Engineer: This site on human cysteine dioxygenase type 1 puts an exposed hydrophobic patch beside acidic loops, so a binder must cover nonpolar surface while satisfying nearby polar groups. Ours is a 70-residue helical minibinder.

Target: MEQTEVLKPRTLADLIRILHQLFAGDEVNVEEVQAIMEAYESDPTEWAMYAKFDQYRYTRNLVDQGNGKFNLMILCWGEGHGSSIHDHTNSHCFLKMLQGNLKETLFAWPDKKSNEMVKKSERVLRENQCAYINDSIGLHRVENISHTEPAVSLHLYSPPFDTCHAFDQRTGHKNKVTMTFHSKFGIRTPNATSGSLENN

Starting binder: GESEEERQRRTAAAAAELESLRQQFEGIDSPQADAYMEAAAYLLARGRSGANKAFYKLIEALQAALREAQ

Analyst: The structures and outcomes are all predictions, with no measured affinities behind them.

Engineer: What do Y36F, A39L and R46H do in the binder's second helix?

Analyst: Computed binding goes down sharply. Originally, binder Tyr36 and Ala39 meet target Ala48, while Arg46 forms a salt bridge with target Glu79. The mutant has no reliable pose, so its contacts cannot explain the loss.

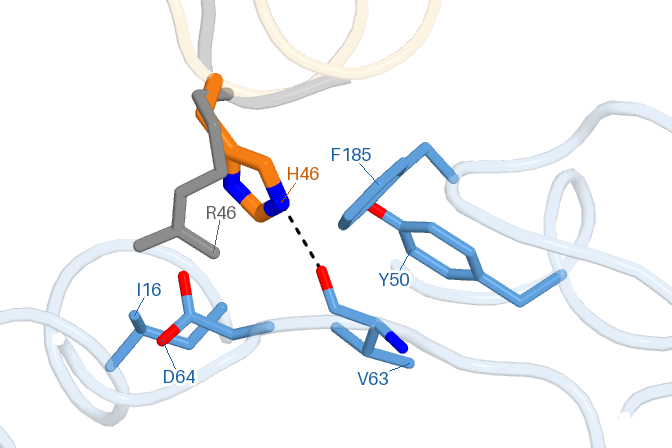
R46H, with the old binder overlaid on the new pose, shows the old side chain in gray, the new in orange, and target residues including Tyr50, Val63 and Asp64 in blue. In every panel, a dashed line is a polar contact in that particular model; some don't hold up in repeat predictions, and the text doesn't count them.

Engineer: What about E38Y and R46F, with K53R in the third helix?

Analyst: This mutant is predicted to bind far worse. The aromatics cannot reproduce the salt bridges to target Lys52 and Glu79, which may matter, but the new placement is uncertain.

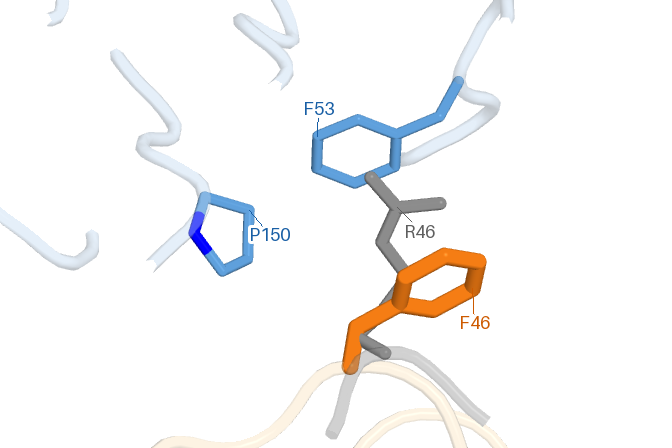
R46F near target Phe53 and Pro150, with the old binder overlaid on the new pose.

Engineer: And A39L, L43Q and A54V, across those two helices?

Analyst: Predicted binding is greatly improved, making this the current lead. Leu39 reaches target Trp47, Ala48 and Ala51, where alanine met only Ala48. Gln43 trades hydrophobic packing for a hydrogen bond to target Gln99. Val54 stays against target Pro44 and Gln99, though without alanine's backbone hydrogen bond. Fuller packing and a new polar partner plausibly help, but the credit cannot be divided.

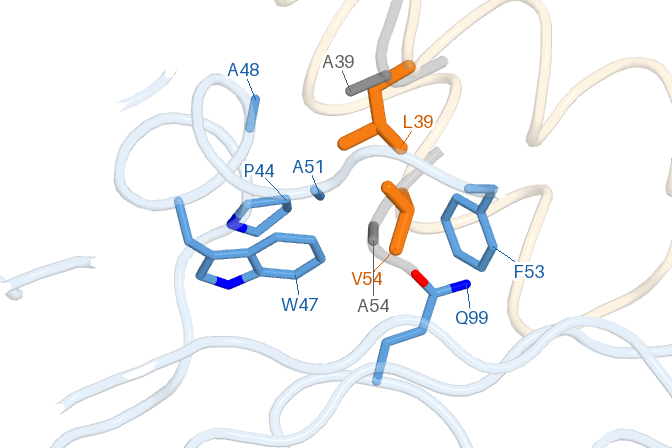
A54V and A39L beside target Pro44, Trp47, Ala48, Ala51 and Gln99.

Engineer: From that lead, how do E38D and Y42F fare with G50R, in the loop joining those helices?

Analyst: The modelled interaction gets weaker. Phe42 keeps tyrosine's contacts with target Phe53 and Pro150, but Asp38 loses a marginal contact, and Arg50 lacks glycine's backbone hydrogen bond to target Glu149. Glycine's flexibility may suit this turn.

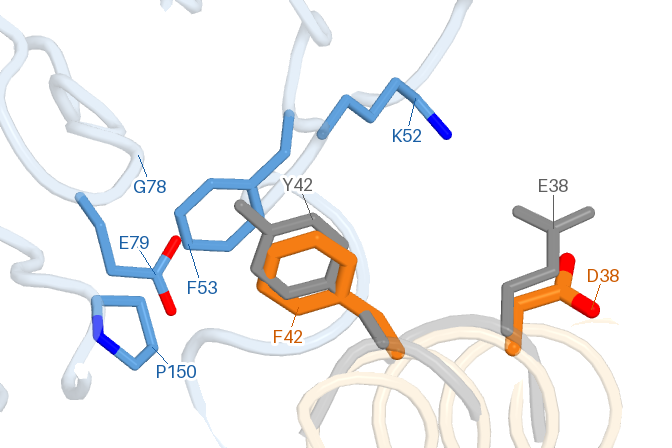
Y42F and E38D with target Lys52, Phe53 and Pro150.

Engineer: What happens with L39R, Q43S and V54I?

Analyst: Predicted binding is greatly reduced. Ser43 loses the hydrogen bond to target Gln99. Arg39 makes its own, but leaves target Trp47 and brings charge into a largely nonpolar patch, probably at a cost. Ile54 keeps valine's partners.

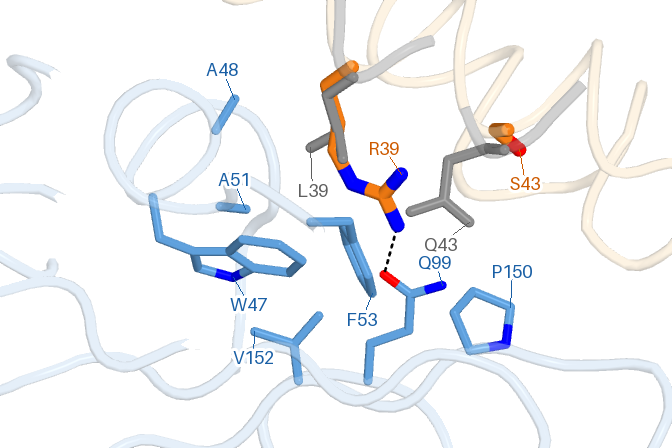
L39R and Q43S among target Trp47, Ala48, Phe53 and Gln99.

Engineer: And A35F and Y36S in the second helix, with A51L in the loop?

Analyst: The combination is predicted to be very harmful. In the current lead, these positions touch target Met49, Thr45 and Glu149, respectively. No dependable pose emerges to show which change matters.

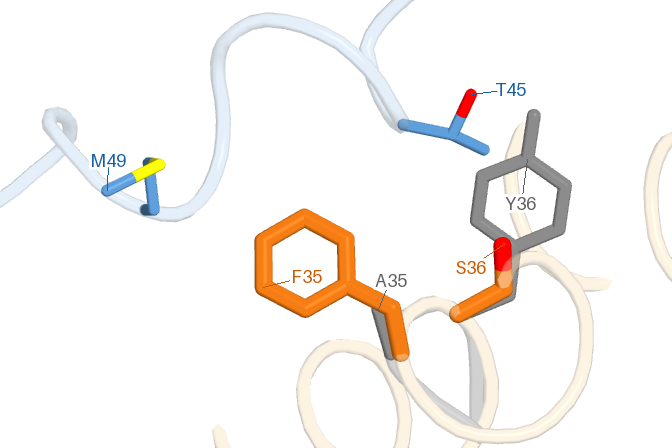
A35F and Y36S near target Thr45 and Met49, with the old binder overlaid on the new pose.

Engineer: Suppose Y36S comes with R46N and S49Y?

Analyst: Computed binding goes down. Ser36 only grazes the target helix that tyrosine covered, Asn46 gives up the salt bridge to target Glu79, and Tyr49 loses serine's hydrogen bonds to target Glu149. Any of these could contribute.

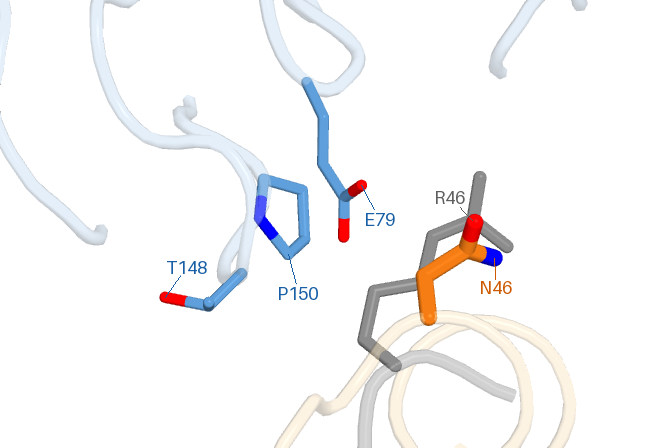
R46N beside target Glu79, Thr148 and Pro150.

Engineer: How about L39M, Y42N and A51E?

Analyst: The modelled interaction gets much weaker. Met39 retains leucine's partners, but Asn42 loses target Pro150, and Glu51 drops a backbone hydrogen bond to target Glu149. Binder Ala35 and Tyr36 also lose contacts, suggesting that the helix sits less snugly.

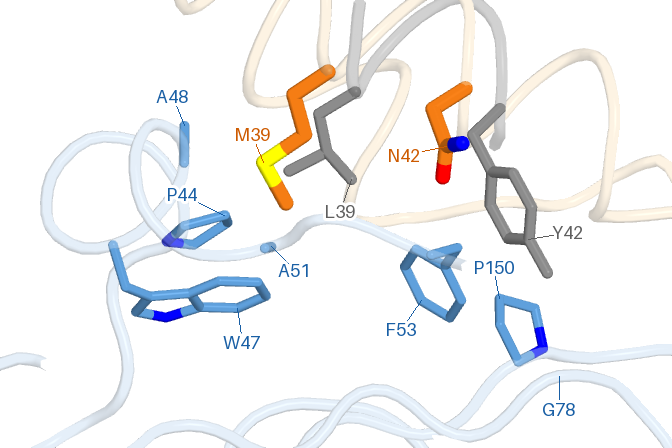
L39M and Y42N with target Trp47, Ala48, Phe53 and Pro150.

Engineer: What do L39Y, A51P and K53R give?

Analyst: The mutant is predicted to bind worse. Tyr39 adds contact with target Phe53 and a hydrogen bond to Gln99, while Arg53 preserves the salt bridge to target Glu127. However, Pro51 loses the backbone bond to target Glu149, and binder Leu58 leaves target Pro44.

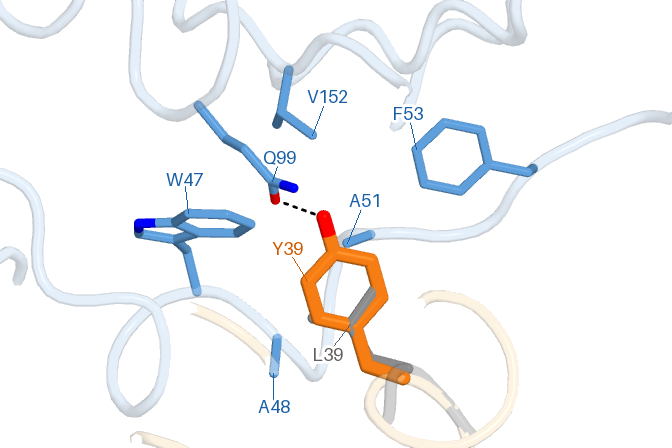
L39Y among target Trp47, Ala48, Phe53 and Gln99.

Engineer: And L39F with R48K in the loop and E60R in the third helix?

Analyst: Predicted binding is reduced. Phe39 reaches target Phe53, Lys48 rests against target Thr148, and position 60 stays off the interface. Binder Leu58 again loses target Pro44, so a ring at 39 may nudge the neighboring helix away.

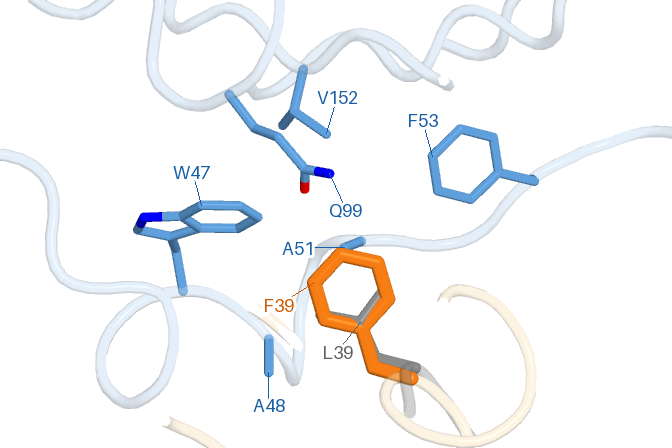
L39F against target Trp47, Ala48, Ala51 and Phe53.

Engineer: What follows from R48Y, S49D and K53V?

Analyst: Computed binding goes down steeply. Tyr48 gains packing around target Pro150, but Asp49 loses the hydrogen bonds to target Glu149, and Val53 cannot pair with target Glu127. Removing positive charges while adding a negative one probably suits this acidic surface poorly.

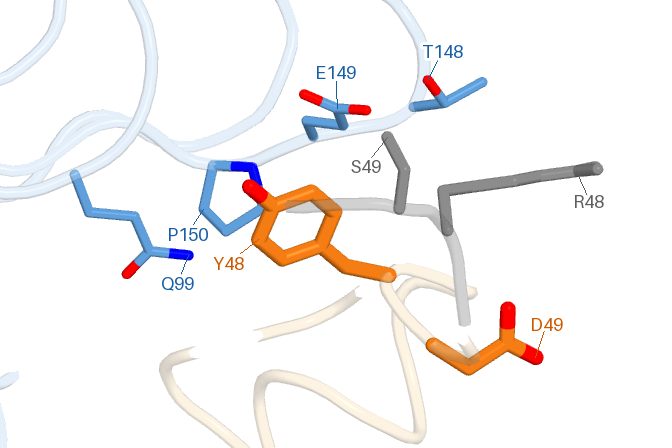
R48Y and S49D near target Gln99, Thr148, Glu149 and Pro150.

Engineer: What about Y36F and R46H, with A65L in the third helix?

Analyst: Together they are predicted to be slightly helpful, and this becomes the current lead. Phe36 still covers target Thr45 and Ala48, without tyrosine's hydrogen bond. His46 loses the salt bridge to target Glu79, and Leu65 makes no lasting contact. Binder Arg48 gains a backbone hydrogen bond with target Thr148, which may compensate.

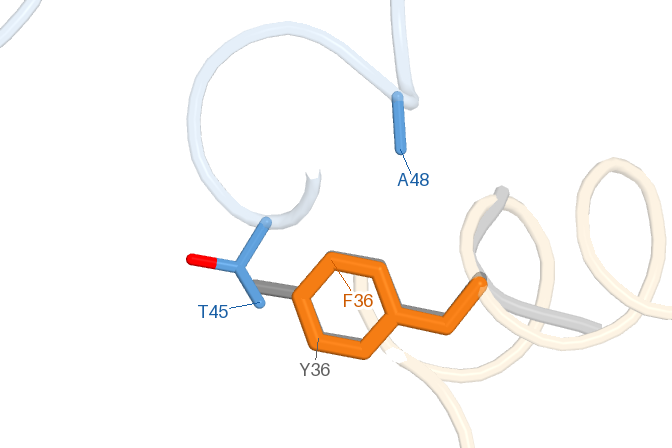
Y36F against target Thr45 and Ala48.

Engineer: And A14G in the first helix, R48K, and A61G in the third?

Analyst: Predicted binding is essentially unchanged, so the lead stays. Lys48 shifts the backbone bond from target Thr148 to Glu149, Gly61 barely reaches target Thr45, and position 14 is outside the interface. Binder His46 gains a hydrogen bond while binder Lys53 loses its salt bridge, perhaps balancing out.

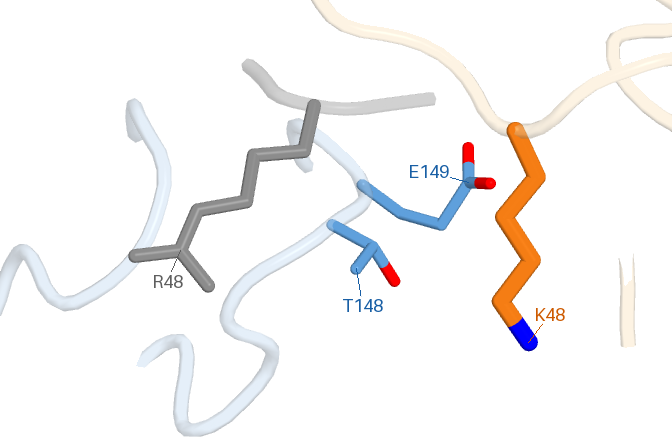
R48K near target Thr148 and Glu149, with the old binder overlaid on the new pose.

Engineer: How do G47S, S49R and A51P fare, all in the loop?

Analyst: Computed binding goes up slightly, and all three enter the current lead. Ser47 hydrogen-bonds to target Glu149, whereas glycine's backbone bonded to target Glu79. Arg49 lies against target Thr148 in place of serine's hydrogen bonds, and Pro51 has no steady contact. Binder His46 and Asn52 gain hydrogen bonds to target Glu79 and Glu149, respectively, suggesting a better-matched polar network.

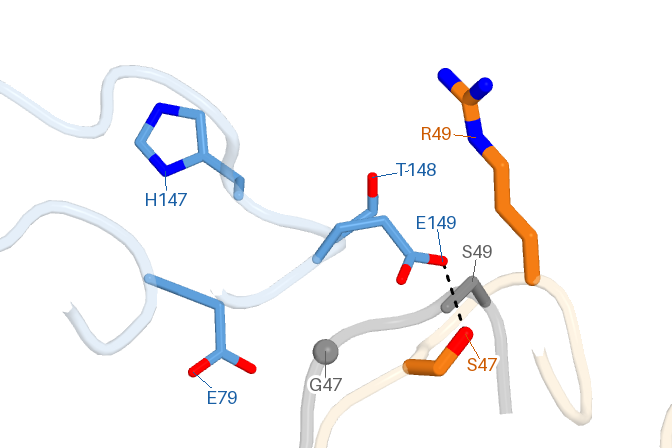
G47S and S49R beside target Glu79, His147, Thr148 and Glu149.

Engineer: What about S47Y, with V54Q and K57F in the third helix?

Analyst: This mutant is predicted to bind far worse. It replaces a hydrogen-bonding partner of target Glu149 and side chains resting on target Pro44. Without a trustworthy pose, the cause remains unclear.

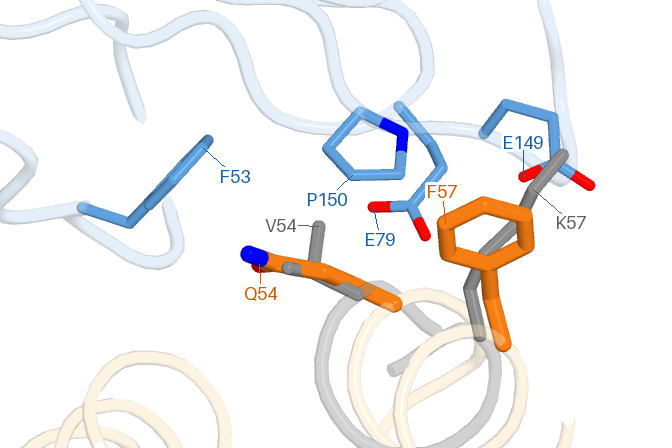
V54Q and K57F with target Phe53, Glu79, Glu149 and Pro150, the old binder overlaid on the new pose.

Engineer: And Q8E and D34A, in the first and second helices, with R48K?

Analyst: They are predicted to be harmless, but bring no gain and are not kept. Positions 8 and 34 stay off the target, and Lys48 preserves the backbone bond to target Thr148. A new salt bridge from binder Arg49 to target Glu149 yields no evident net benefit.

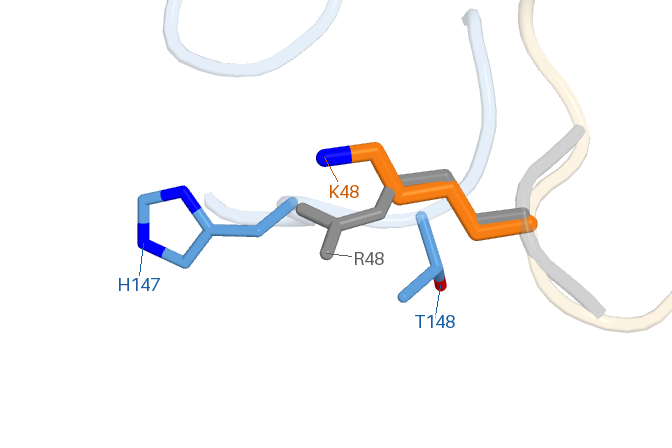
R48K beside target His147 and Thr148.

Engineer: What do A35F, R48K and K53R do?

Analyst: Computed binding holds about level, leaving the lead in place. Phe35 extends from target Met49 to Ala48, Lys48 adds a salt bridge to target Glu79, and Arg53 keeps the one to target Glu127. There seems to be room for a ring at 35.

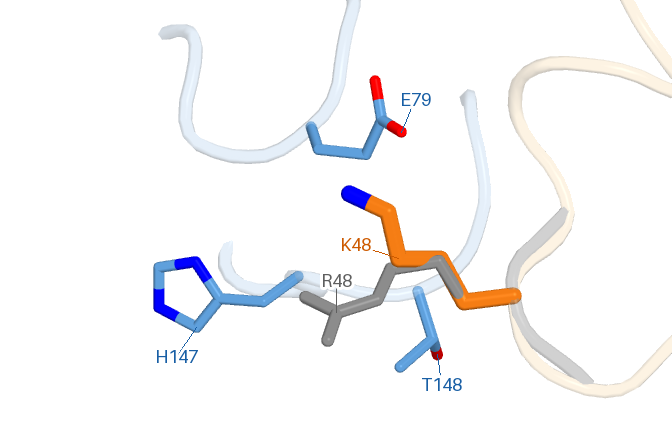
R48K with target Glu79, His147 and Thr148.

Engineer: And A35S with the same R48K and K53R?

Analyst: Predicted binding is again about unchanged, and the lead stays. Ser35 still touches target Met49 and Lys48 pairs with target Glu79, while Arg53 loses its salt bridge. Size at 35 apparently matters little here.

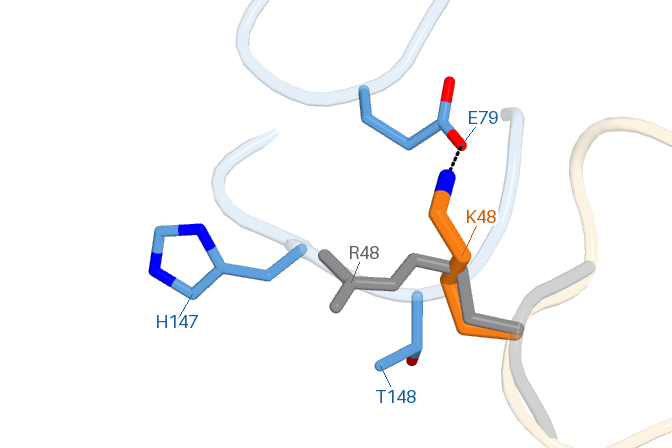
R48K near target Glu79, His147 and Thr148.

Engineer: Which design ranks highest overall?

Analyst: The one carrying Y36F, A39L, L43Q, R46H, G47S, S49R, A51P, A54V and A65L. It is predicted to bind far better than the start, with a confidently modelled interface.

Final binder: GESEEERQRRTAAAAAELESLRQQFEGIDSPQADAFMELAAYQLAHSRRGPNKVFYKLIEALQALLREAQ

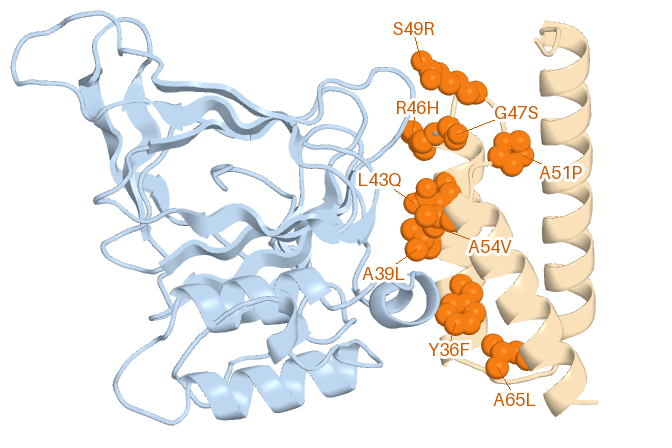
The whole final complex, with the target pale blue, the binder pale orange, and side chains that differ from the start as orange spheres.

Engineer: So what does this target want from a binder?

Analyst: The predictions favor a nonpolar face: an aromatic at 36 over target Thr45 and Ala48, leucine at 39 against target Trp47 and Phe53, tyrosine at 42 over target Phe53 and Pro150, and binder Val54 and Leu58 on target Pro44. Around it they favor polar partners: Gln43 for target Gln99, His46 for target Glu79, Ser47 and Asn52 for target Glu149, and a positive side chain at 53 near target Glu127. Position 48 holds target Thr148 through its backbone and accepts arginine or lysine, while 35 tolerates varied sizes.

Because the changes come in groups, individual preferences remain inferences. The predictions argue against charge or rings at 39, small polar replacements for the aromatics at 36 and 42, and a more negative loop facing the target's glutamates.